# Antibody variants against a Paenibacillus N-acetyltransferase

The target is an N-acetyltransferase from Paenibacillus.

Target sequence: MNECQLTAQDTTNFDADDEWGKRKDCFTIERNTNEETMVSIPEELSKMQHRIRQAGLLDSNEVGRLFNEYRMFYNQNADIEAARQYIRERMEGHESVILVAEKPISNGFICTGLVQLYPSFSSVSMGPVWVLNDLYVHPDYRQQGIARKLLQAAKQLASERGVLRISLSTELSNKQAQALYESEGYAQDTKFMYYELNV

Starting antibody Fv, with heavy (H:) and light (L:) chains each numbered sequentially: VH: EVQLQQSGPELVKPGASVKISCKTSGYNFTDYNMYWVKQSLGKSLEWIGGNYPEYDETTYKQFFKGKATLTVDKSSSTAYMELRSLTSEDSAVYYCARDYQGRPYAMDFWGQGTSVTVSS VL: DIVMTQSQKFMSTSVGDRVSVTCKSSQNILTNVAWYQQKPGQSPKALIYSAEIRDSGVPDHFTGSGSGTDFTLTISNVQSADLAEYFCQQDFVEPSTFGGGTKLEIK

The two are predicted to dock like this:
């Protein structure tokens, strides 16, 4: 598994059609068996907007589950234990900032998306910056503006914490992701080339 | 019916430790987070930390690291909080409370509270 | 830590009135607010979560509203059983924090 590849490709793990506000059907915690165990959410709950908050350590198992799905979307083998451990280690080490999107259901909430930002620094500006590494919305909840809401919440939180900027990368061919980021105020960097060395 | 039954009042001397129990019934203990909250006399509520019983995962507000230890016993559906090196500032009512489906949200069921009094 | 401020410590009202308990956060927390009722001698009871969602079994004369930094719990048609202290709580960022409380007195 190439960690640089995961980092570079993670920002393309959403449906850019989310910016157009198309909606998905209701979703329950049992959605992964949805043909046989689907439980309809009461109409009042299905109209409720997604809640966005920062994930804490007690969320590590739920975030890790969604992170495992994100990795499988990128053709990685399922390994929910490794995904959960990875997320927990980042949280315990204060090495990531994770925001989650949650939708209410009749007996709780389900996590429908995440954004993970890795804290870094700008030496020239002598201050903190964030690298947006992972943005994922569960396929059943795409086209509801969730990716945009996660980006907006990340920008707001960064501003509140004195973070100077958020940076990211996306594939050259992913025009939908590029359009989303540009619509949220990201500007393409045309001054630097980026190099990698496998070790 | 969901119930959270806490252990009784504690009157202790400075420097001692206490261990408060929170025995649960009426629901699947490992499906919900357990939180602990401090309420000093005439003051607001203060979140201490929480535990996710399925994996015995814990988190603490920074001030309470080293002061409180949160544990669970899944076989008896009981959560515990140990407070150590007690001072008069630790005198309060302590609550256990569960959340909705493993999220740090509104705490829908609370224990009756355990009064801890630290006398000099 | 995010500070939650309830500027009114005490409110006095009459049965049948409409009252609003306010809560302000030190930063934007979107809709990540819960409200609790604590009657004298009792443990807190959940009323509202996610700023506006009533907990199961909570009477509909309790309504929550707000987003960003300003939040309100409205009690319409106040009843004598509403004599209590009311707390807001943010759950946007760990550690979760509570407001200082507002005591509602019924004449």

No experimental measurements stand behind the structures or binding outcomes described here; all are predictions.

## 1. Candidate H:Y52N

Variant H:Y52N is predicted to behave as an improved binder. In CDR-H2, H:Tyr52 rests against Asn61 of the target (target residues carry no prefix). The shorter asparagine instead packs against Leu58 and forms a hydrogen bond to its backbone. A small amide that can reach the main chain appears to suit this helical patch better than an aromatic ring. The change is carried forward, and this candidate becomes the incumbent, the best design so far.

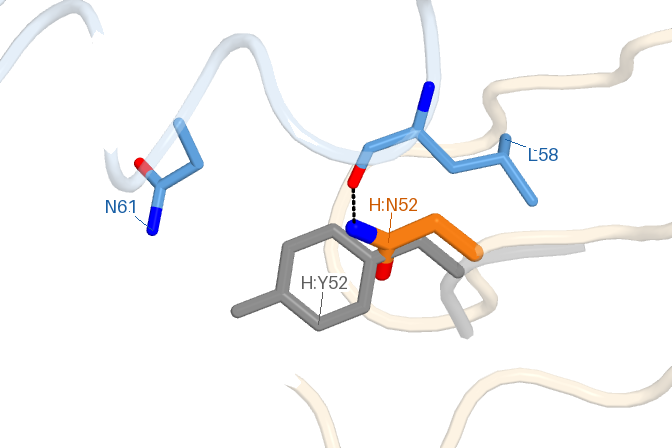
H:Y52N beside target Leu58 and Asn61, with the old side chain in gray, the new one in orange and target residues in blue. The close-ups each come from a single predicted structure, whose polar contacts are dashed; the description keeps to bonds found in a majority of the models.

## 2. Candidate H:Y55S

When H:Y55S is put into the incumbent, predicted affinity for the target rises. H:Tyr55, also in CDR-H2, packs against Asn61 and hydrogen-bonds to it, whereas serine only grazes that residue. Nearby, H:Glu57 gains contact with Leu57. Removing the ring may let the loop settle more favorably on the target, outweighing the lost bond. The serine is kept in the new incumbent.

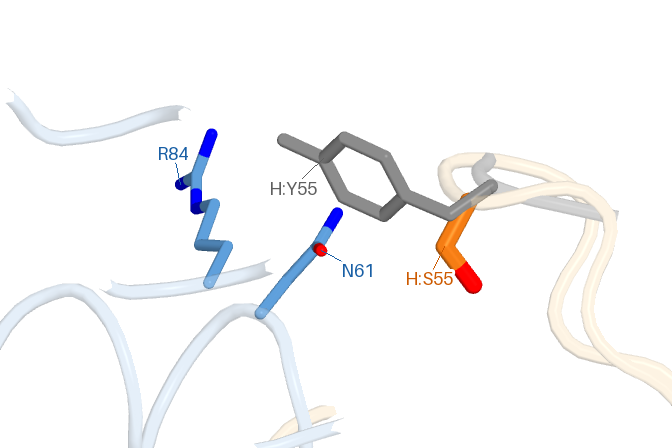
H:Y55S with target Asn61 and Arg84.

## 3. Candidate H:T58W

What H:T58W produces, in the model, is essentially unaltered binding. H:Thr58 of CDR-H2 makes only glancing contact with Leu57 and Leu58, and tryptophan does no more. A large hydrophobic surface presumably offers little unless it can be buried against the target. The incumbent stands.

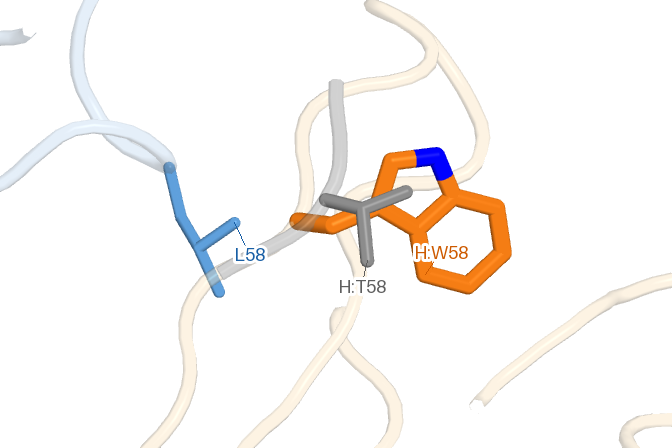
H:T58W near target Leu58.

## 4. Candidate H:T59V

Variant H:T59V is computed to bind about as well as the incumbent. H:Thr59 in CDR-H2 already lies against Leu58, and valine, which has a methyl group in place of the hydroxyl, reaches Leu57 as well. The added nonpolar contact brings no evident benefit, suggesting that either small branched side chain serves. Threonine stays.

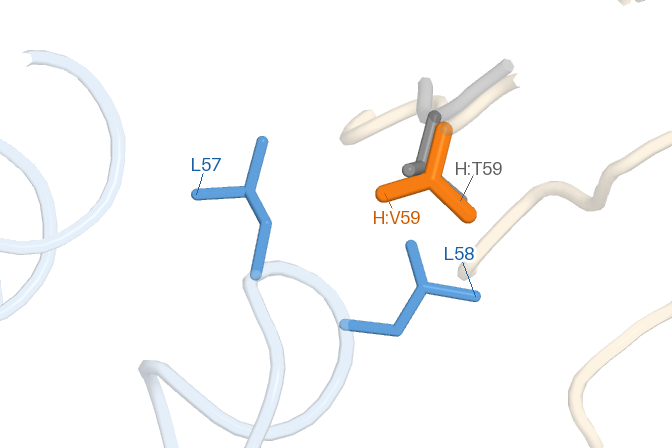
H:T59V with target Leu57 and Leu58.

## 5. Candidate H:N52S, H:S55T, H:G102L and L:N28L

When these changes enter the binder together, predicted affinity falls sharply. H:Ser52 loses the hydrogen bond to the Leu58 backbone and most of its contact with that residue, although H:Thr55 now packs against Asn61. In CDR-H3, the backbone of H:Gly102 bonds to Arg53; leucine gives this up and merely brushes Glu102 and Phe109. The bond from H:Pro104 to Arg51 and the contact of H:Tyr105 with Phe109 also disappear, while H:Pro104 gains contact with Asp59.

In CDR-L1, L:Leu28 still touches Gln156 but lacks the hydrogen bonding of asparagine. Polar contacts lost across several loops plausibly explain the decline, though no single change can be blamed. None is retained.

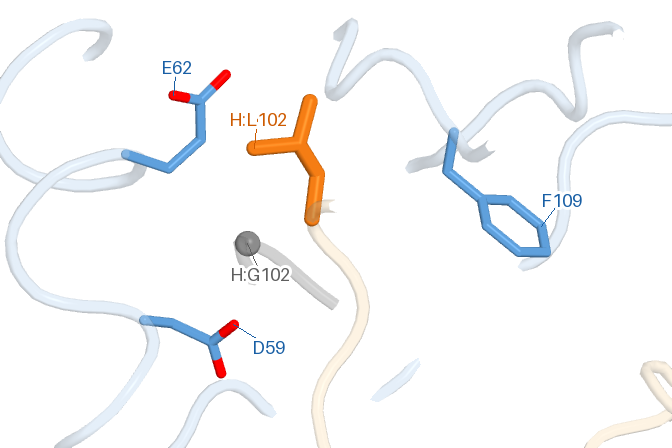
H:G102L with target Asp59, Glu62 and Phe109.

## 6. Candidate H:G50Y, H:S55R, L:Q27N and L:Y49G

What this combination produces is much weaker predicted binding. In the incumbent, H:Gly50 and H:Ser55 of CDR-H2 lightly touch Leu58 and Asn61, respectively. L:Gln27 of CDR-L1 lies against Glu160, and the framework residue L:Tyr49 against Phe109. The candidate cannot be placed reliably on the target, so its new contacts are unknown. Added bulk in CDR-H2 and the loss of a light-chain aromatic contact are both possible causes. The incumbent remains.

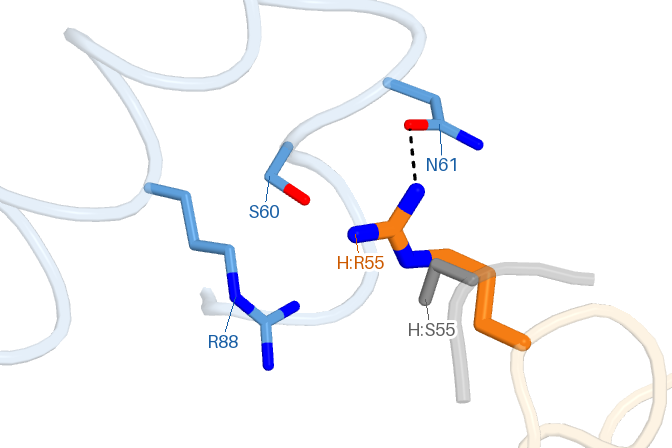
H:S55R with target Ser60, Asn61 and Arg88.

## 7. Candidate H:T58Y, H:Y105L, L:L30S and L:I53V

This variant is predicted to behave much like the incumbent. H:Tyr58 stays as marginal as threonine, and H:Leu105 takes over the tyrosine's contact with Phe109. In CDR-L1, L:Ser30 abandons the contact that leucine makes with Ile52. In CDR-L2, L:Val53 keeps Met48 but loses the target's Pro104. These light-chain contacts may be dispensable, although gains and losses within the set could cancel. The changes are not adopted.

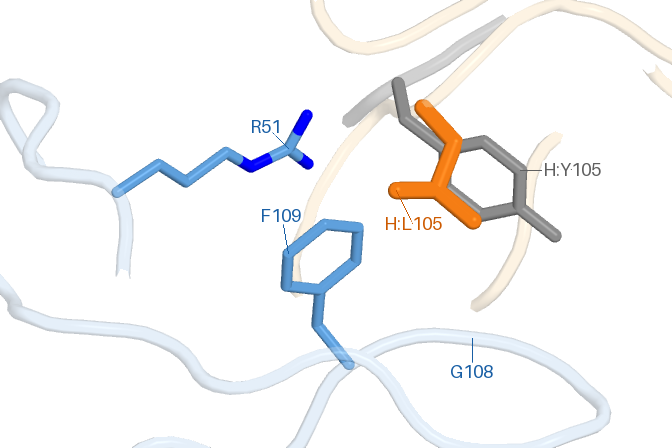
H:Y105L with target Arg51, Gly108 and Phe109.

## 8. Candidate H:G50Y, H:P104V, L:I53P and L:R54D

With these changes in the binder, computed affinity drops steeply. In the incumbent, H:Pro104 packs against Arg53 and bonds through its backbone to Arg51, L:Ile53 contacts Met48 and the target's Pro104, and L:Arg54 of CDR-L2 skims Glu44. No dependable bound arrangement emerges for the candidate. Removing one proline and introducing another could reshape CDR-H3 and CDR-L2. H:G50Y, shared with candidate 6, is also suspect, but neither candidate isolates it. The incumbent is unchanged.

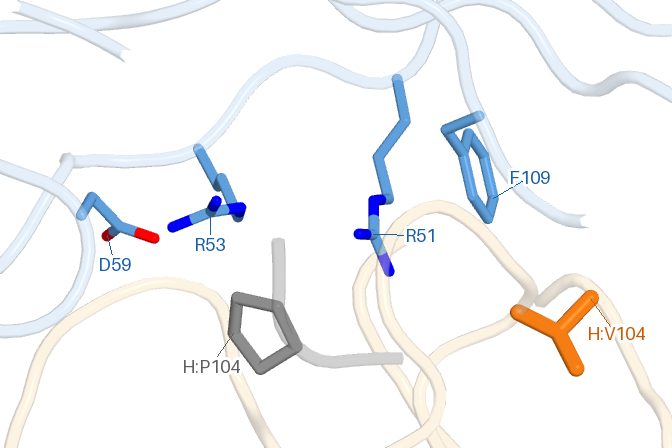
H:P104V, overlaid on the earlier design's pose, with target Arg51, Arg53, Asp59 and Phe109.

## 9. Candidate H:P104D, L:L30F, L:N32S and L:E94I

What these changes produce is a large loss of predicted binding. H:Asp104 forms a salt bridge with Arg51, replacing the proline's backbone bond to that residue and its packing against Arg53. H:Tyr105 leaves Phe109 and hydrogen-bonds to Asp59 and the Gly56 backbone. L:Phe30 extends from Ile52 to Ala153 and Gln156, while L:Ser32 keeps the bond to the Ile52 backbone but no longer lies against Arg51. L:Ile94 in CDR-L3, like the glutamate before it, is scarcely engaged.

The new contacts do not secure a better prediction. Disturbance around Arg51 and Arg53 may outweigh them, but the individual effects cannot be separated. The set is discarded.

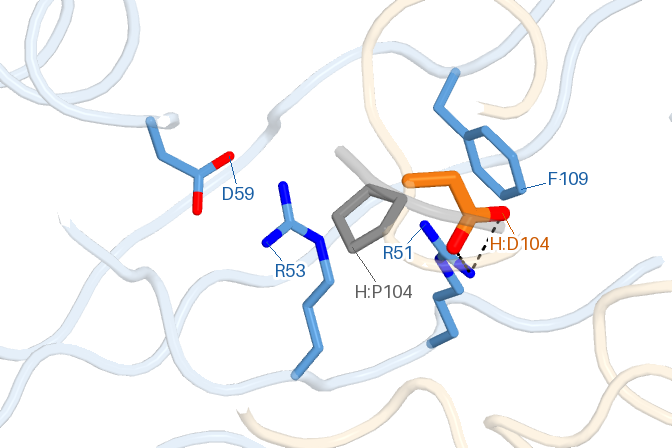
H:P104D with target Arg51, Arg53, Asp59 and Phe109.

## 10. Candidate H:P104Y

Variant H:P104Y is modelled as roughly equivalent to the incumbent. Tyrosine preserves the backbone hydrogen bond to Arg51 and exchanges packing against Arg53 for packing against Glu102 and Phe109. Proline itself is therefore not required, and the main-chain bond may matter more than the identity of the side chain. With no gain, H:Pro104 stays.

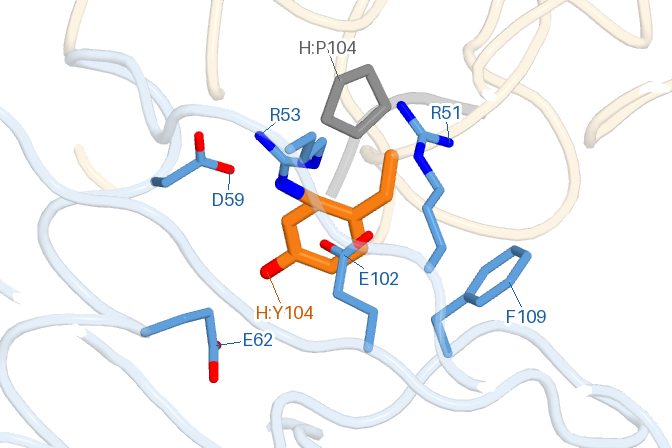
H:P104Y with target Arg51, Arg53, Glu102 and Phe109.

## 11. Candidate L:N32G

When L:N32G is introduced, predicted affinity falls a long way. L:Asn32 in CDR-L1 lies against Arg51 and hydrogen-bonds to the backbone of Ile52. Glycine maintains no contact with the target, and a new contact between L:Asn28 and Glu160 does not compensate. Because this change is made alone, it points directly to the importance of the position. The amide probably anchors the loop to this target strand, and glycine may also make the loop more flexible. Asparagine is retained.

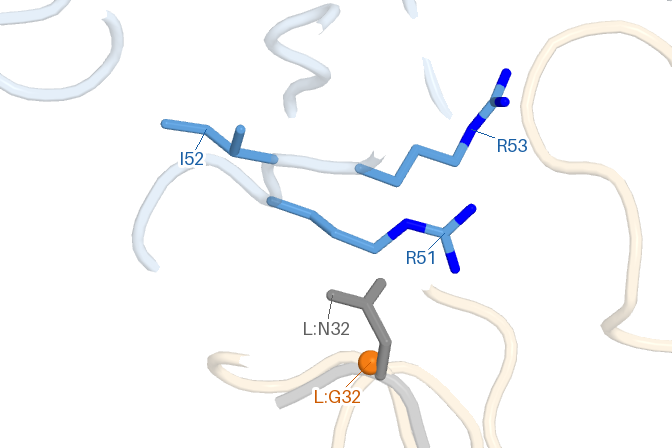
L:N32G with target Arg51, Ile52 and Arg53.

## 12. Candidate H:Y105F

What H:Y105F produces is little or no difference in predicted binding. Phenylalanine packs against Phe109 just as tyrosine does, so the hydroxyl appears unnecessary. This agrees with candidate 7, in which leucine makes the same nonpolar contact. The incumbent keeps its tyrosine.

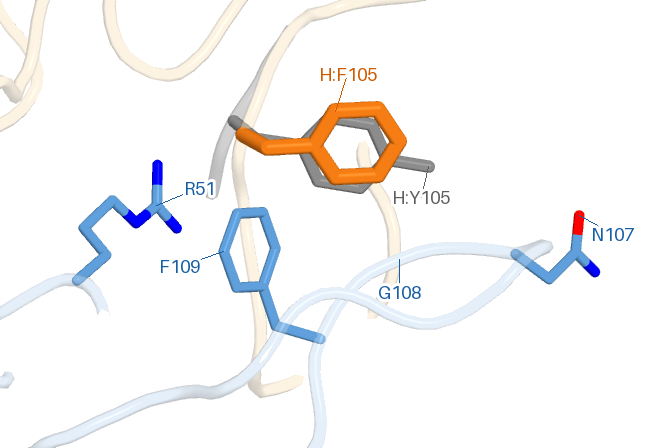
H:Y105F with target Arg51, Asn107, Gly108 and Phe109.

## 13. Candidate H:G50I

Variant H:G50I is predicted to behave as a compromised binder. Isoleucine packs against Leu58, which glycine hardly reaches, but its neighbors lose their hold. H:Tyr35 of CDR-H1 parts from Leu58, H:Asn52 loses its bond to the Leu58 backbone, and H:Glu57 parts from Leu57. Glycine seems to leave the room that Leu58 needs to nestle among these residues. Crowding would also fit the poor predictions for both candidates carrying H:G50Y. The change is rejected.

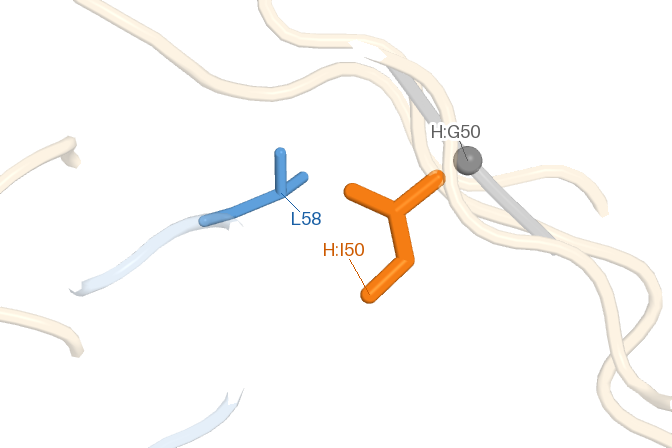
H:G50I beside target Leu58.

## 14. Candidate H:N28T, H:E54L, H:E57D and H:Y100G

When these changes are put into the binder, predicted affinity rises. The shorter H:Asp57 keeps the glutamate's salt bridge with Arg88 and now packs against Leu58 rather than Leu57 and Arg88. Position H:28 in CDR-H1 has no lasting target contact before or after. H:Leu54 and H:Gly100 give up faint contacts with Asn61 and Asn107, respectively. Elsewhere, H:Ser55 closes on Asn61, and H:Tyr105 leaves Phe109.

A closer fit of CDR-H2 or a freer CDR-H3 could contribute, but the contacts do not clearly explain the gain, and no change can be credited alone. All are carried forward.

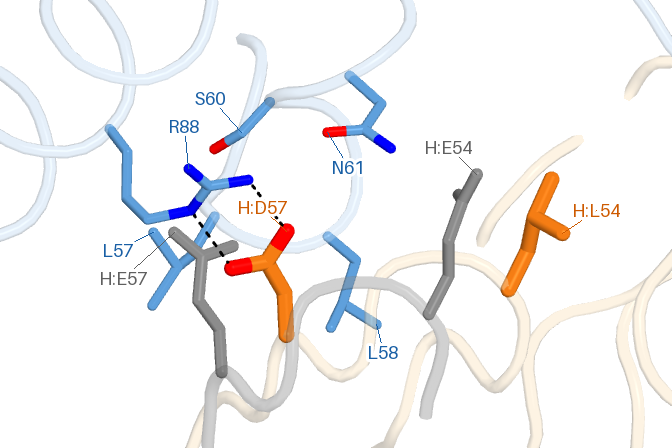
H:E57D and H:E54L with target Leu57, Leu58, Asn61 and Arg88.

## The resulting design and what the target favors

Candidate 14 is the best design overall. It combines H:N28T, H:Y52N, H:E54L, H:Y55S, H:E57D and H:Y100G with the original light chain. Its interface is modelled with confidence, and it is predicted to bind far better than the starting antibody.

Final sequence: VH: EVQLQQSGPELVKPGASVKISCKTSGYTFTDYNMYWVKQSLGKSLEWIGGNNPLSDDTTYKQFFKGKATLTVDKSSSTAYMELRSLTSEDSAVYYCARDGQGRPYAMDFWGQGTSVTVSS VL: DIVMTQSQKFMSTSVGDRVSVTCKSSQNILTNVAWYQQKPGQSPKALIYSAEIRDSGVPDHFTGSGSGTDFTLTISNVQSADLAEYFCQQDFVEPSTFGGGTKLEIK

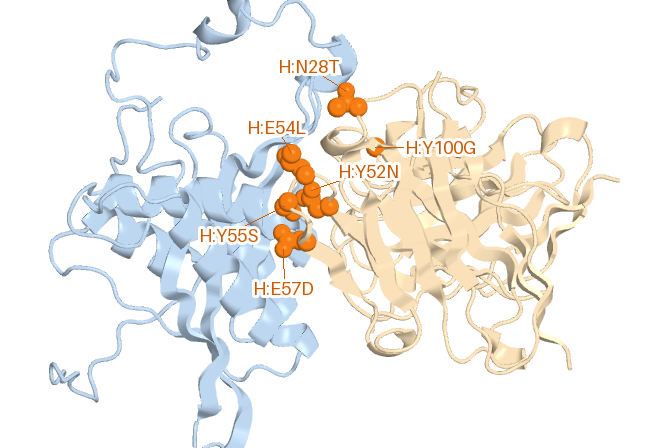
The final complex, with the target in pale blue, the binder in pale orange and side chains that differ from the start as orange spheres.

Around the target's Leu58, the predictions favor a close but uncrowded fit. H:Asn33, H:Tyr35 and H:Thr59 pack against the leucine, glycine at H:50 leaves space, and asparagine at H:52 bonds to its backbone. A small serine at H:55 suits Asn61, and an acidic side chain at H:57 pairs with Arg88.

Along the strand from Arg51 to Gln54, the predictions favor preserving polar anchors, above all the bond from L:Asn32 to the Ile52 backbone. The salt bridge from L:Asp91 to Arg51 and the backbone bonds from H:Pro104 to Arg51 and from L:Phe92 to Gln54 complete this region, although the light-chain pair is not tested by substitution. In the final model, H:Gln101 and H:Gly102 also bond to the backbone of the target loop at Ser106 and Gly108.

There is latitude at H:58, H:59, H:104 and H:105, where the single changes tried leave predicted binding about level. The predictions disfavor bulk at H:50, a return to tyrosine at H:52 or H:55, and glycine at L:32. They also caution against gaining a side-chain contact at the cost of an existing hydrogen bond to the target backbone.